# Reading an antibody interface with a metal-sulfur cluster assembly factor

The target, a bacterial metal-sulfur cluster assembly factor: MVDKEKVITALRDVYDPEIGVNVVDLGLIKELKIDNDNVTVDMVLTIPGCPLREYMISQVRETVESVEGVKSVTVNLLDDVWSW

The starting binder, an antibody Fv: VH: QVQLLESGGKLVKPGGSLRLSCAASGFTISSSPGIWIRQAPGKGLEWISYIYRGEGFAIYADSLMGRFTISRDNAKNSLYLQMNSLRTEDTAVYYCARGGPLLKIKGVLLYLFEHWGQGTLVTVSS VL: DIVMTQSPLSLPVTPGEPASISCRSSQSLLLSNGLSLLEWYLQKPGQSPQLLIYLASYRASGVPDRFSGSGSGTDFTLKISRVEAEDAGVYYCMQTLQSPRTFGGGTKVEIK

A model of the two together, with the target as the first chain:
Amino acid sequence: MVDKEKVITALRDVYDPEIGVNVVDLGLIKELKIDNDNVTVDMVLTIPGCPLREYMISQVRETVESVEGVKSVTVNLLDDVWSW
Amino acid sequence: QVQLLESGGKLVKPGGSLRLSCAASGFTISSSPGIWIRQAPGKGLEWISYIYRGEGFAIYADSLMGRFTISRDNAKNSLYLQMNSLRTEDTAVYYCARGGPLLKIKGVLLYLFEHWGQGTLVTVSS
Amino acid sequence: DIVMTQSPLSLPVTPGEPASISCRSSQSLLLSNGLSLLEWYLQKPGQSPQLLIYLASYRASGVPDRFSGSGSGTDFTLKISRVEAEDAGVYYCMQTLQSPRTFGGGTKVEIK
């Protein structure tokens, strides 16, 4: 069973490349679902159409994949407007 | 002992389709991301596509999205590049590459593409 | 797309002498942690590309100390302190910040 708190802790090491604050503290992670060894991350970006969106998604995906027991990661980029 | 071997390059007519293969040995194809790049004769390198490890989420060069699809077949330990609606501008040597172990440097996660195939030539001509 | 511009296009070099290749990006490749997402590749005649430098200044495994990368943001340089015959080929920079990843046009290093 994947530990949700370990996933959240790992995501605190992922930083927005322009603001320099981690994605959890910025409120970019909207929902985190764990189904056995599969993790789904629902997130938003600080700016719609951000040119760094693929970089951010990649960093989130790779970080969550590195957590013990995780076999698959789905990252959903929501249309919701970011609000801190 | 990590090796990648592209195959499937041949002469095709404009509008045709072709599937390139990249057979892996010495590692499991799903354990790291893969890429395809190409090089037109006498020209520079062009990035085409990237497939993430695991379930194989993929991204593409904007101008090629919709015509080309990267995929992975774990049973055959291979990457594929499906190319449709081929144009003369697609004439190139196509290379596949595999990312190494995941690195973390000052909080940045990255894969280094240090293992490359020898390339396969696709010619699109009437 | 981020445009990568290299200079010179061709660089003839006498063995044992230094070489310097410039790469400029149309947008900053700099992250807030001070790293720049730029790689250098060498393609020797008849061969596949070979990674030399990543994150602008880190040497890939097995790459000799005579290769060094520097620069940040939009301006980058690859230096070869003493060129050897085996260094002949075309050198490419590539940004890894955005999709599509984009290569520079290449710099052909020729041994005189």

Binder residues carry H: for the heavy chain or L: for the light chain, and target residues have no prefix. Numbering is sequential along each chain and follows no antibody scheme.

The site centres on a helical stretch bearing E54, Y55, S58, Q59, R61, E62, T63 and E65, with loop residues P17, P51 and L52 nearby. In the starting design, the light chain meets these prolines, E54 and Y55, while the heavy chain covers S58 onward.

All structures and binding effects described here are computed predictions, not laboratory measurements. Each design is compared with the parent sequence, the best one so far.

## 1. H:F57Y and L:L37A

Together, H:F57Y and L:L37A are predicted to be damaging. In the parent, H:F57 lies against R61 and L:L37 against Y55. Tyrosine adds a hydroxyl and alanine removes hydrophobic bulk. The variant has no reliable modelled placement, and either change could be responsible.

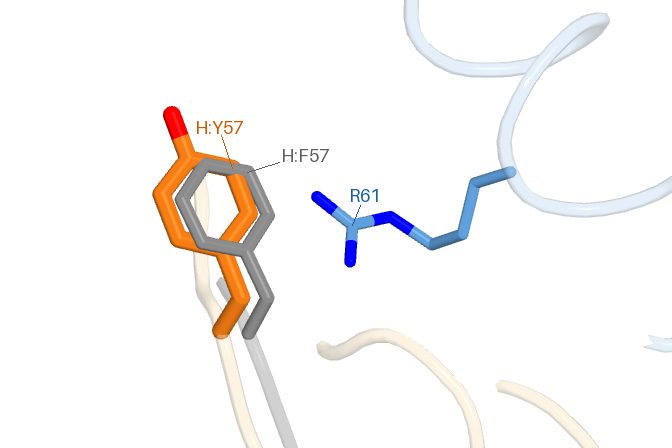
H:F57Y beside R61, overlaid on the parent pose, with the old side chain gray, the new one orange and target residues blue. In every panel, a dashed line is a polar contact in that particular model; a bond that most other predictions lack is treated as absent in the text.

## 2. H:R53K and H:K106E

Pairing H:R53K with H:K106E is predicted to be damaging. H:R53 rests against E65, whereas H:K106 has no stable partner. Adding negative charge may suit this glutamate-rich site poorly, but the new pose is too uncertain to tell.

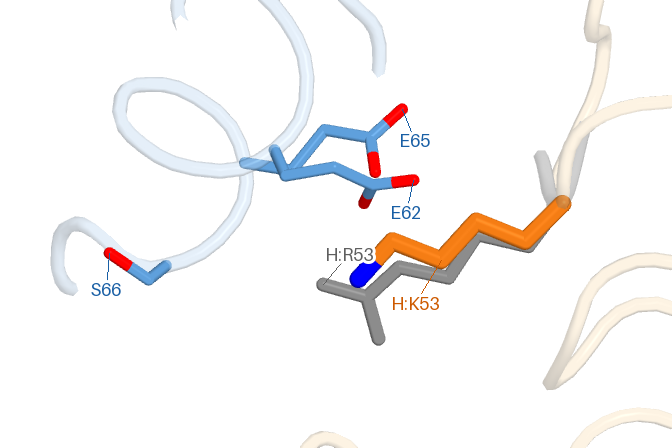
H:R53K on the parent pose, with E62, E65 and S66.

## 3. H:R53P and H:L109I

For H:R53P with H:L109I, the predicted effect is damaging, and no dependable pose emerges. H:L109 normally touches E62 and T63 and forms a backbone hydrogen bond with Q59. Branched isoleucine might disturb that fit, or proline might distort the CDR-H2 loop near E65.

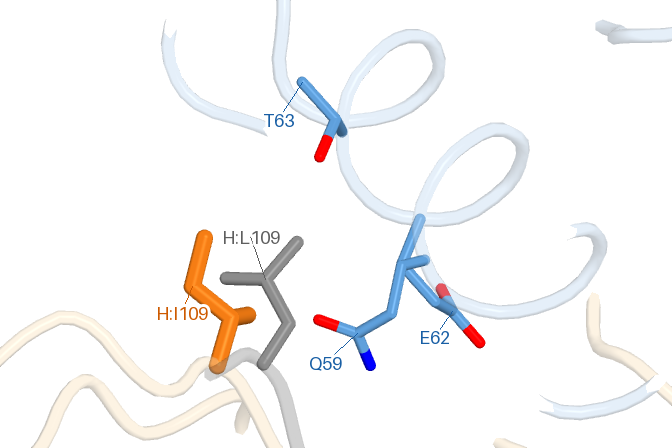
H:L109I on the parent pose, with Q59, E62 and T63.

## 4. H:Y52F

H:Y52F is predicted to be damaging. The tyrosine hydrogen-bonds to S58 and lies against S58, R61 and E62. Phenylalanine keeps the ring but lacks the hydroxyl. The pose becomes uncertain, suggesting that this parent relies on the polar contact.

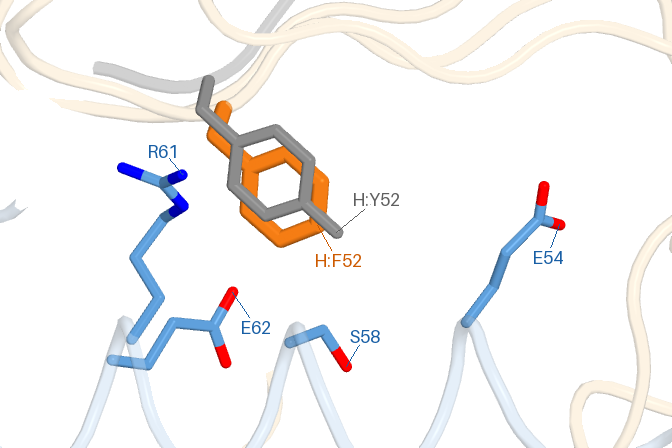
H:Y52F with E54, S58, R61 and E62.

## 5. H:Y50R and L:S99Y

The combination of H:Y50R and L:S99Y is predicted to be damaging. In the parent, H:Y50 only grazes E62, and L:S99 makes a backbone hydrogen bond with E54. A new charge or a bulky ring may be hard to accommodate, though no trustworthy pose shows which.

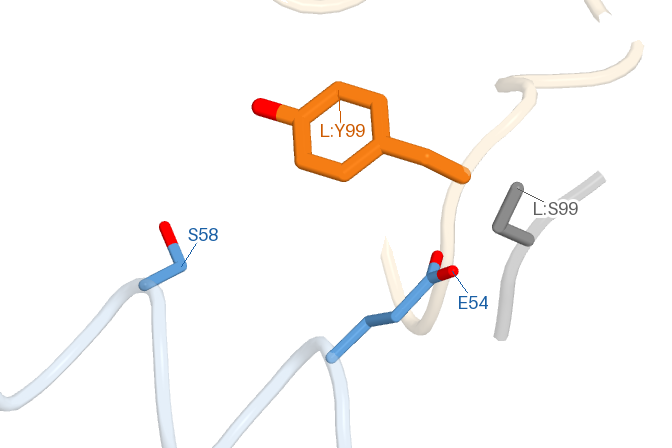
L:S99Y with E54 and S58.

## 6. H:E55Y

On its own, H:E55Y is predicted to be damaging. The glutamate sits against S72, and tyrosine replaces its charge with a large ring. The variant cannot be placed reliably, and the old contact does little to explain the loss.

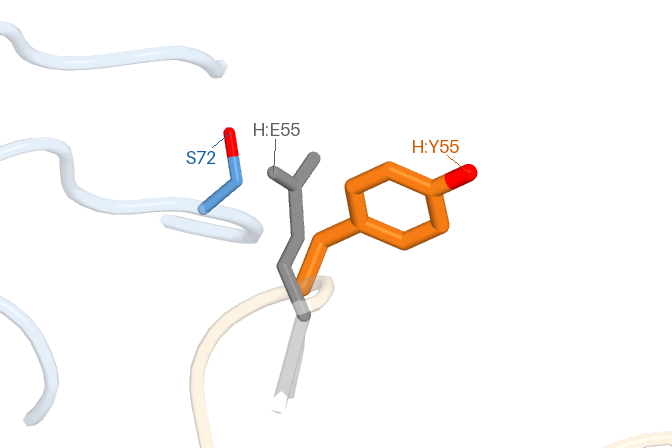
H:E55Y beside S72.

## 7. L:L37D

L:L37D has a damaging predicted effect and leaves the pose unresolved. Leucine offers Y55 a nonpolar surface. Aspartate is shorter and costly to shield from water, so it is probably a poor partner for that ring.

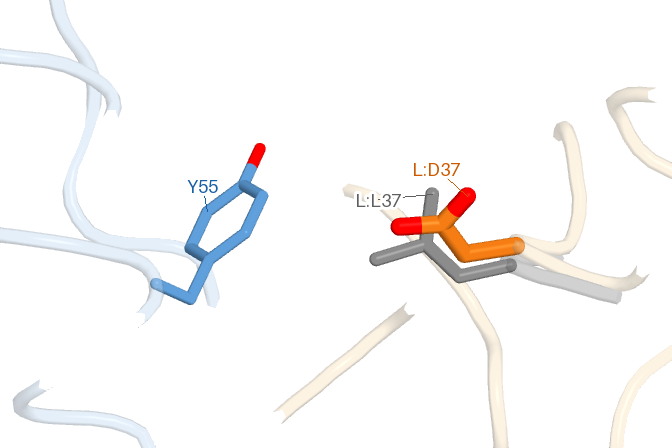
L:L37D on the parent pose, beside Y55.

## 8. H:Y50R and H:Y52H

Introducing H:Y50R with H:Y52H is predicted to be damaging. Both tyrosines facing the helix are replaced, and histidine may not reproduce the fit against S58, R61 and E62. The new contacts are uncertain, and the two effects cannot be separated.

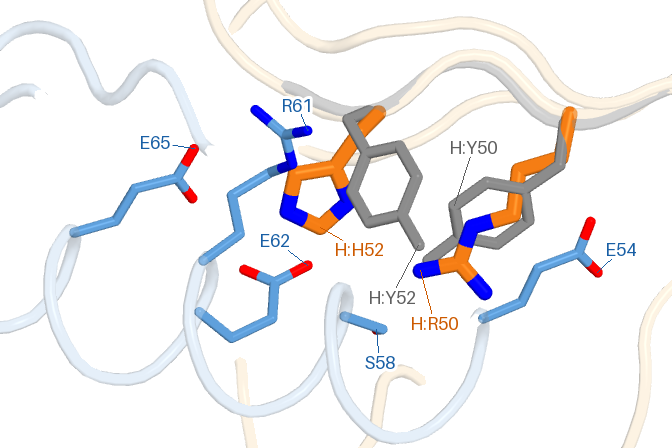
H:Y52H and H:Y50R on the parent pose, with E54, S58, R61, E62 and E65.

## 9. H:Y50G

H:Y50G is predicted to be damaging, with no well-defined pose. Losing a glancing contact with E62 hardly explains this. The ring may instead support the surrounding antibody structure, where glycine would leave a cavity and add flexibility.

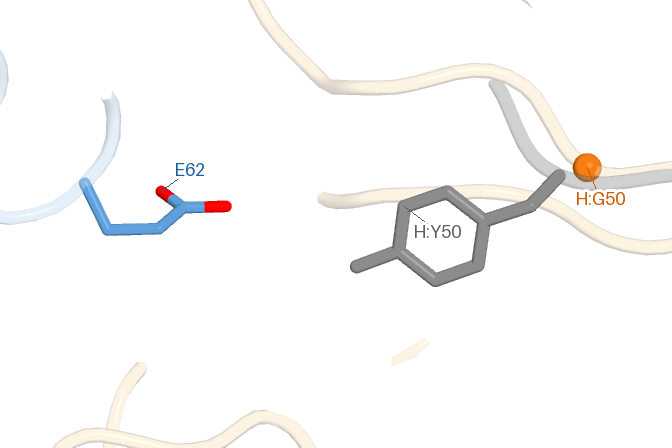
H:Y50G on the parent pose, beside E62.

## 10. H:R53L and L:L31D

H:R53L plus L:L31D is predicted to be damaging, so the starting design remains the parent sequence. One mutation removes a positive charge beside E65, and the other puts an acid where leucine meets Y55. Either could be costly, but the pose is too doubtful to say.

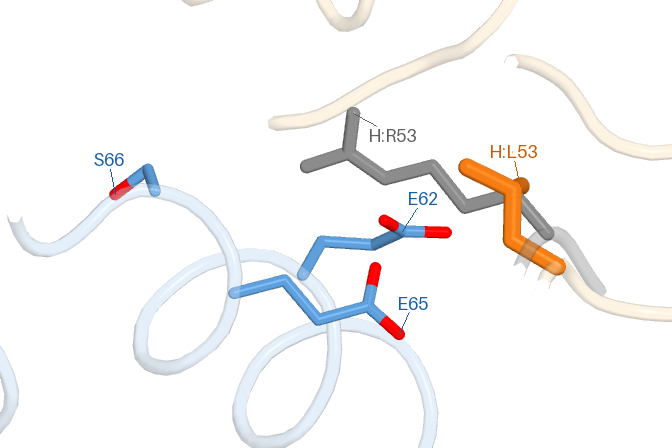
H:R53L on the parent pose, with E62, E65 and S66.

## 11. L:S32W

L:S32W is predicted to be strongly advantageous and is carried forward. Serine contributes a hydrogen bond between its backbone and that of P17. Tryptophan keeps this bond and spreads against Y15, P17, E18 and G20. Its broad indole ring probably helps by covering loop surface that serine leaves exposed.

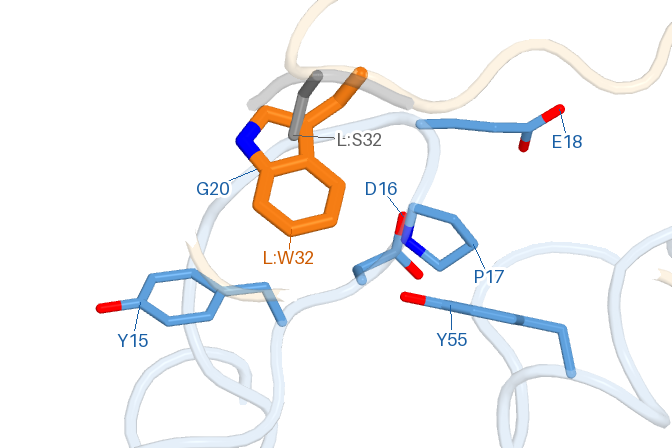
L:S32W with Y15, D16, P17, E18, G20 and Y55.

## 12. H:L109N and L:S99T

Together, H:L109N and L:S99T are predicted to be advantageous, and both enter the parent sequence. Asparagine retains the backbone bond with Q59 and replaces leucine's nonpolar contact with T63 by hydrogen bonds to Q59 and T63. Threonine preserves the backbone bond with E54. The added polar contacts are a plausible cause, although neither mutation is tested alone.

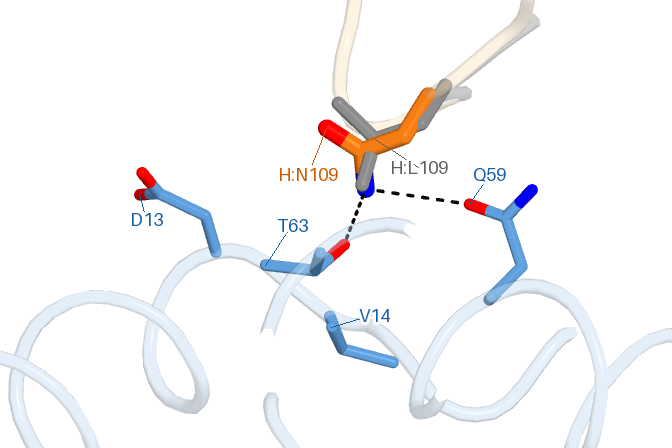
H:L109N with D13, V14, Q59 and T63.

## 13. H:N109R and L:W32S

Combining H:N109R with L:W32S is predicted to be severely damaging. Arginine keeps the backbone bond with Q59 and a hydrogen bond to T63, loses asparagine's additional bond to Q59, and gains a salt bridge and hydrogen bond with D13. Serine bonds to P17 and touches P17 and E18, but gives up Y15 and G20. Given design 11, losing the indole is the likelier cause, though arginine may contribute.

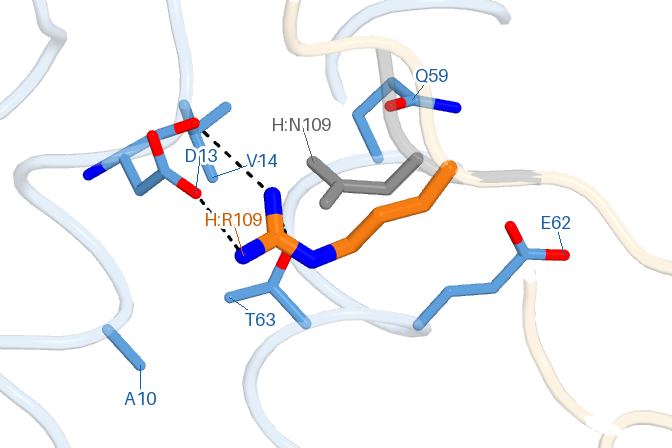
H:N109R with D13, Q59, E62 and T63.

## 14. H:Y52R and H:K104Q

For H:Y52R with H:K104Q, the predicted effect is severely damaging. The parent's tyrosine bonds to S58 and lies along R61, E62 and E65, while H:K104 forms a salt bridge with D13. Arginine may be repelled by R61, and glutamine cannot keep the charge pairing. No reliable pose distinguishes these explanations.

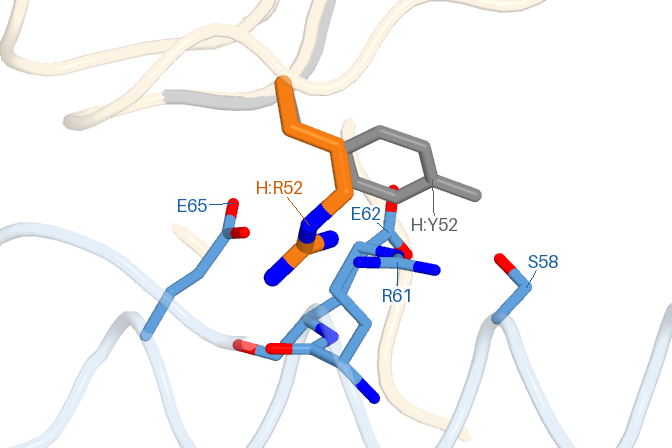
H:Y52R on the parent pose, with S58, R61, E62 and E65.

## 15. H:Y52F

H:Y52F is now predicted to be tolerated, with essentially no change, and the parent sequence keeps tyrosine. Phenylalanine loses the hydrogen bond to S58 and the contact with E65, but rests against S58, R61 and E62. The contrast with design 4 suggests that the mutations adopted since then make the hydroxyl dispensable. A mutation's effect depends on its background.

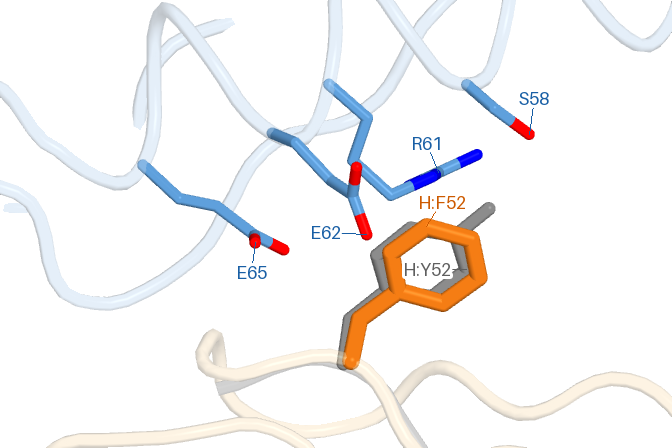
H:Y52F with S58, R61, E62 and E65.

## 16. H:Y52F and H:N109W

H:Y52F with H:N109W is predicted to be advantageous, and both are carried forward. Tryptophan keeps the backbone bond with Q59 and a hydrogen bond to T63, trading the additional Q59 bond for broad contact with E62, T63 and S66. Because H:Y52F alone changes little, tryptophan probably supplies the gain.

The binder also shifts. H:F52 now meets E54, I57 and S58, H:F57 reaches I57, and H:Y50 exchanges its hydrogen bond to E62 for contact with E54. H:R53 gains a salt bridge with E62 but loses a backbone bond with E65, and H:E55 loses one with K71.

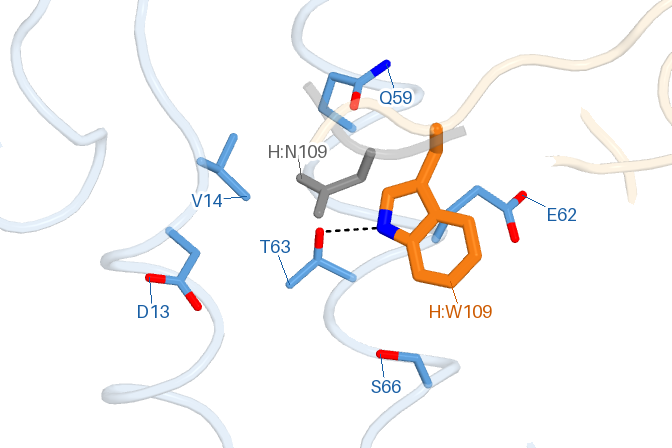
H:N109W with Q59, E62, T63 and S66.

## 17. H:W109I

H:W109I is predicted to be damaging, so tryptophan stays. Isoleucine retains only the backbone bond with Q59, losing the contacts with E62, T63 and S66. The pose shifts again: H:F52 leaves E54 and I57 for R61 and E62, and H:Y50 returns from E54 to E62. Hydrophobic character alone seems insufficient here, as isoleucine lacks both the indole's reach and its hydrogen-bond donor.

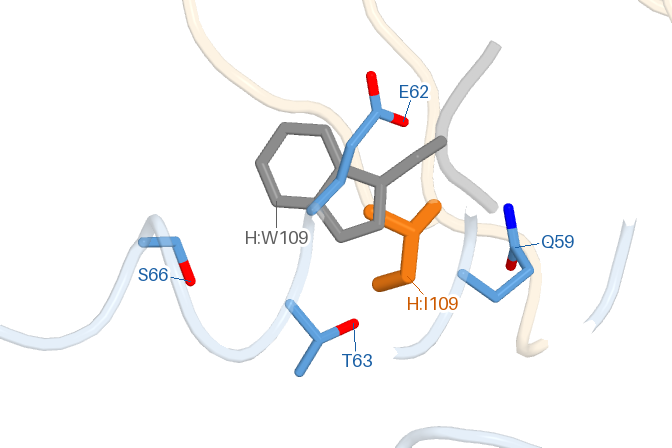
H:W109I with Q59, E62, T63 and S66.

## What this target wants from a binder

The best sequence overall is design 16: VH: QVQLLESGGKLVKPGGSLRLSCAASGFTISSSPGIWIRQAPGKGLEWISYIFRGEGFAIYADSLMGRFTISRDNAKNSLYLQMNSLRTEDTAVYYCARGGPLLKIKGVWLYLFEHWGQGTLVTVSS VL: DIVMTQSPLSLPVTPGEPASISCRSSQSLLLWNGLSLLEWYLQKPGQSPQLLIYLASYRASGVPDRFSGSGSGTDFTLKISRVEAEDAGVYYCMQTLQTPRTFGGGTKVEIK

It differs from the start by H:Y52F, H:L109W, L:S32W and L:S99T. Together these are predicted to be strongly advantageous, and the interface is modelled with confidence.

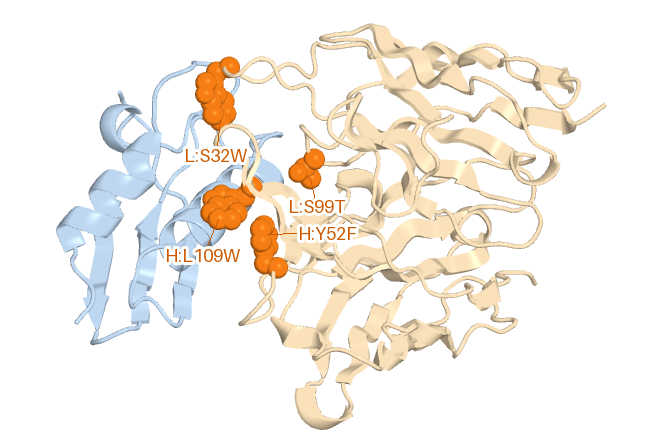
The final complex, with the target pale blue, the binder pale orange and side chains that differ from the start as orange spheres.

The predictions favor tryptophan at both L:32 and H:109. L:W32 meets the target loop, though only through Y15 in the final pose. H:W109 combines broad helix contact with hydrogen bonding to Q59 and T63.

Around them, the favored design places aromatic rings at H:50, H:52 and H:57 along E54, I57 and S58, and leucines at L:31 and L:37 against Y55. A small side chain appears suitable at L:99, whose backbone bonds to P51. Charges are complementary: H:R53 pairs with E62 and E65 despite lying near R61, while L:R101 pairs with E54 and H:D62 with R53, although these last two positions are never varied.

The predictions argue against glycine at H:50, tyrosine at H:55, aspartate at L:37 and shrinking either tryptophan. Replacing H:R53 or putting arginine at H:50 or H:52 also looks unfavorable, but that evidence comes only from paired mutations.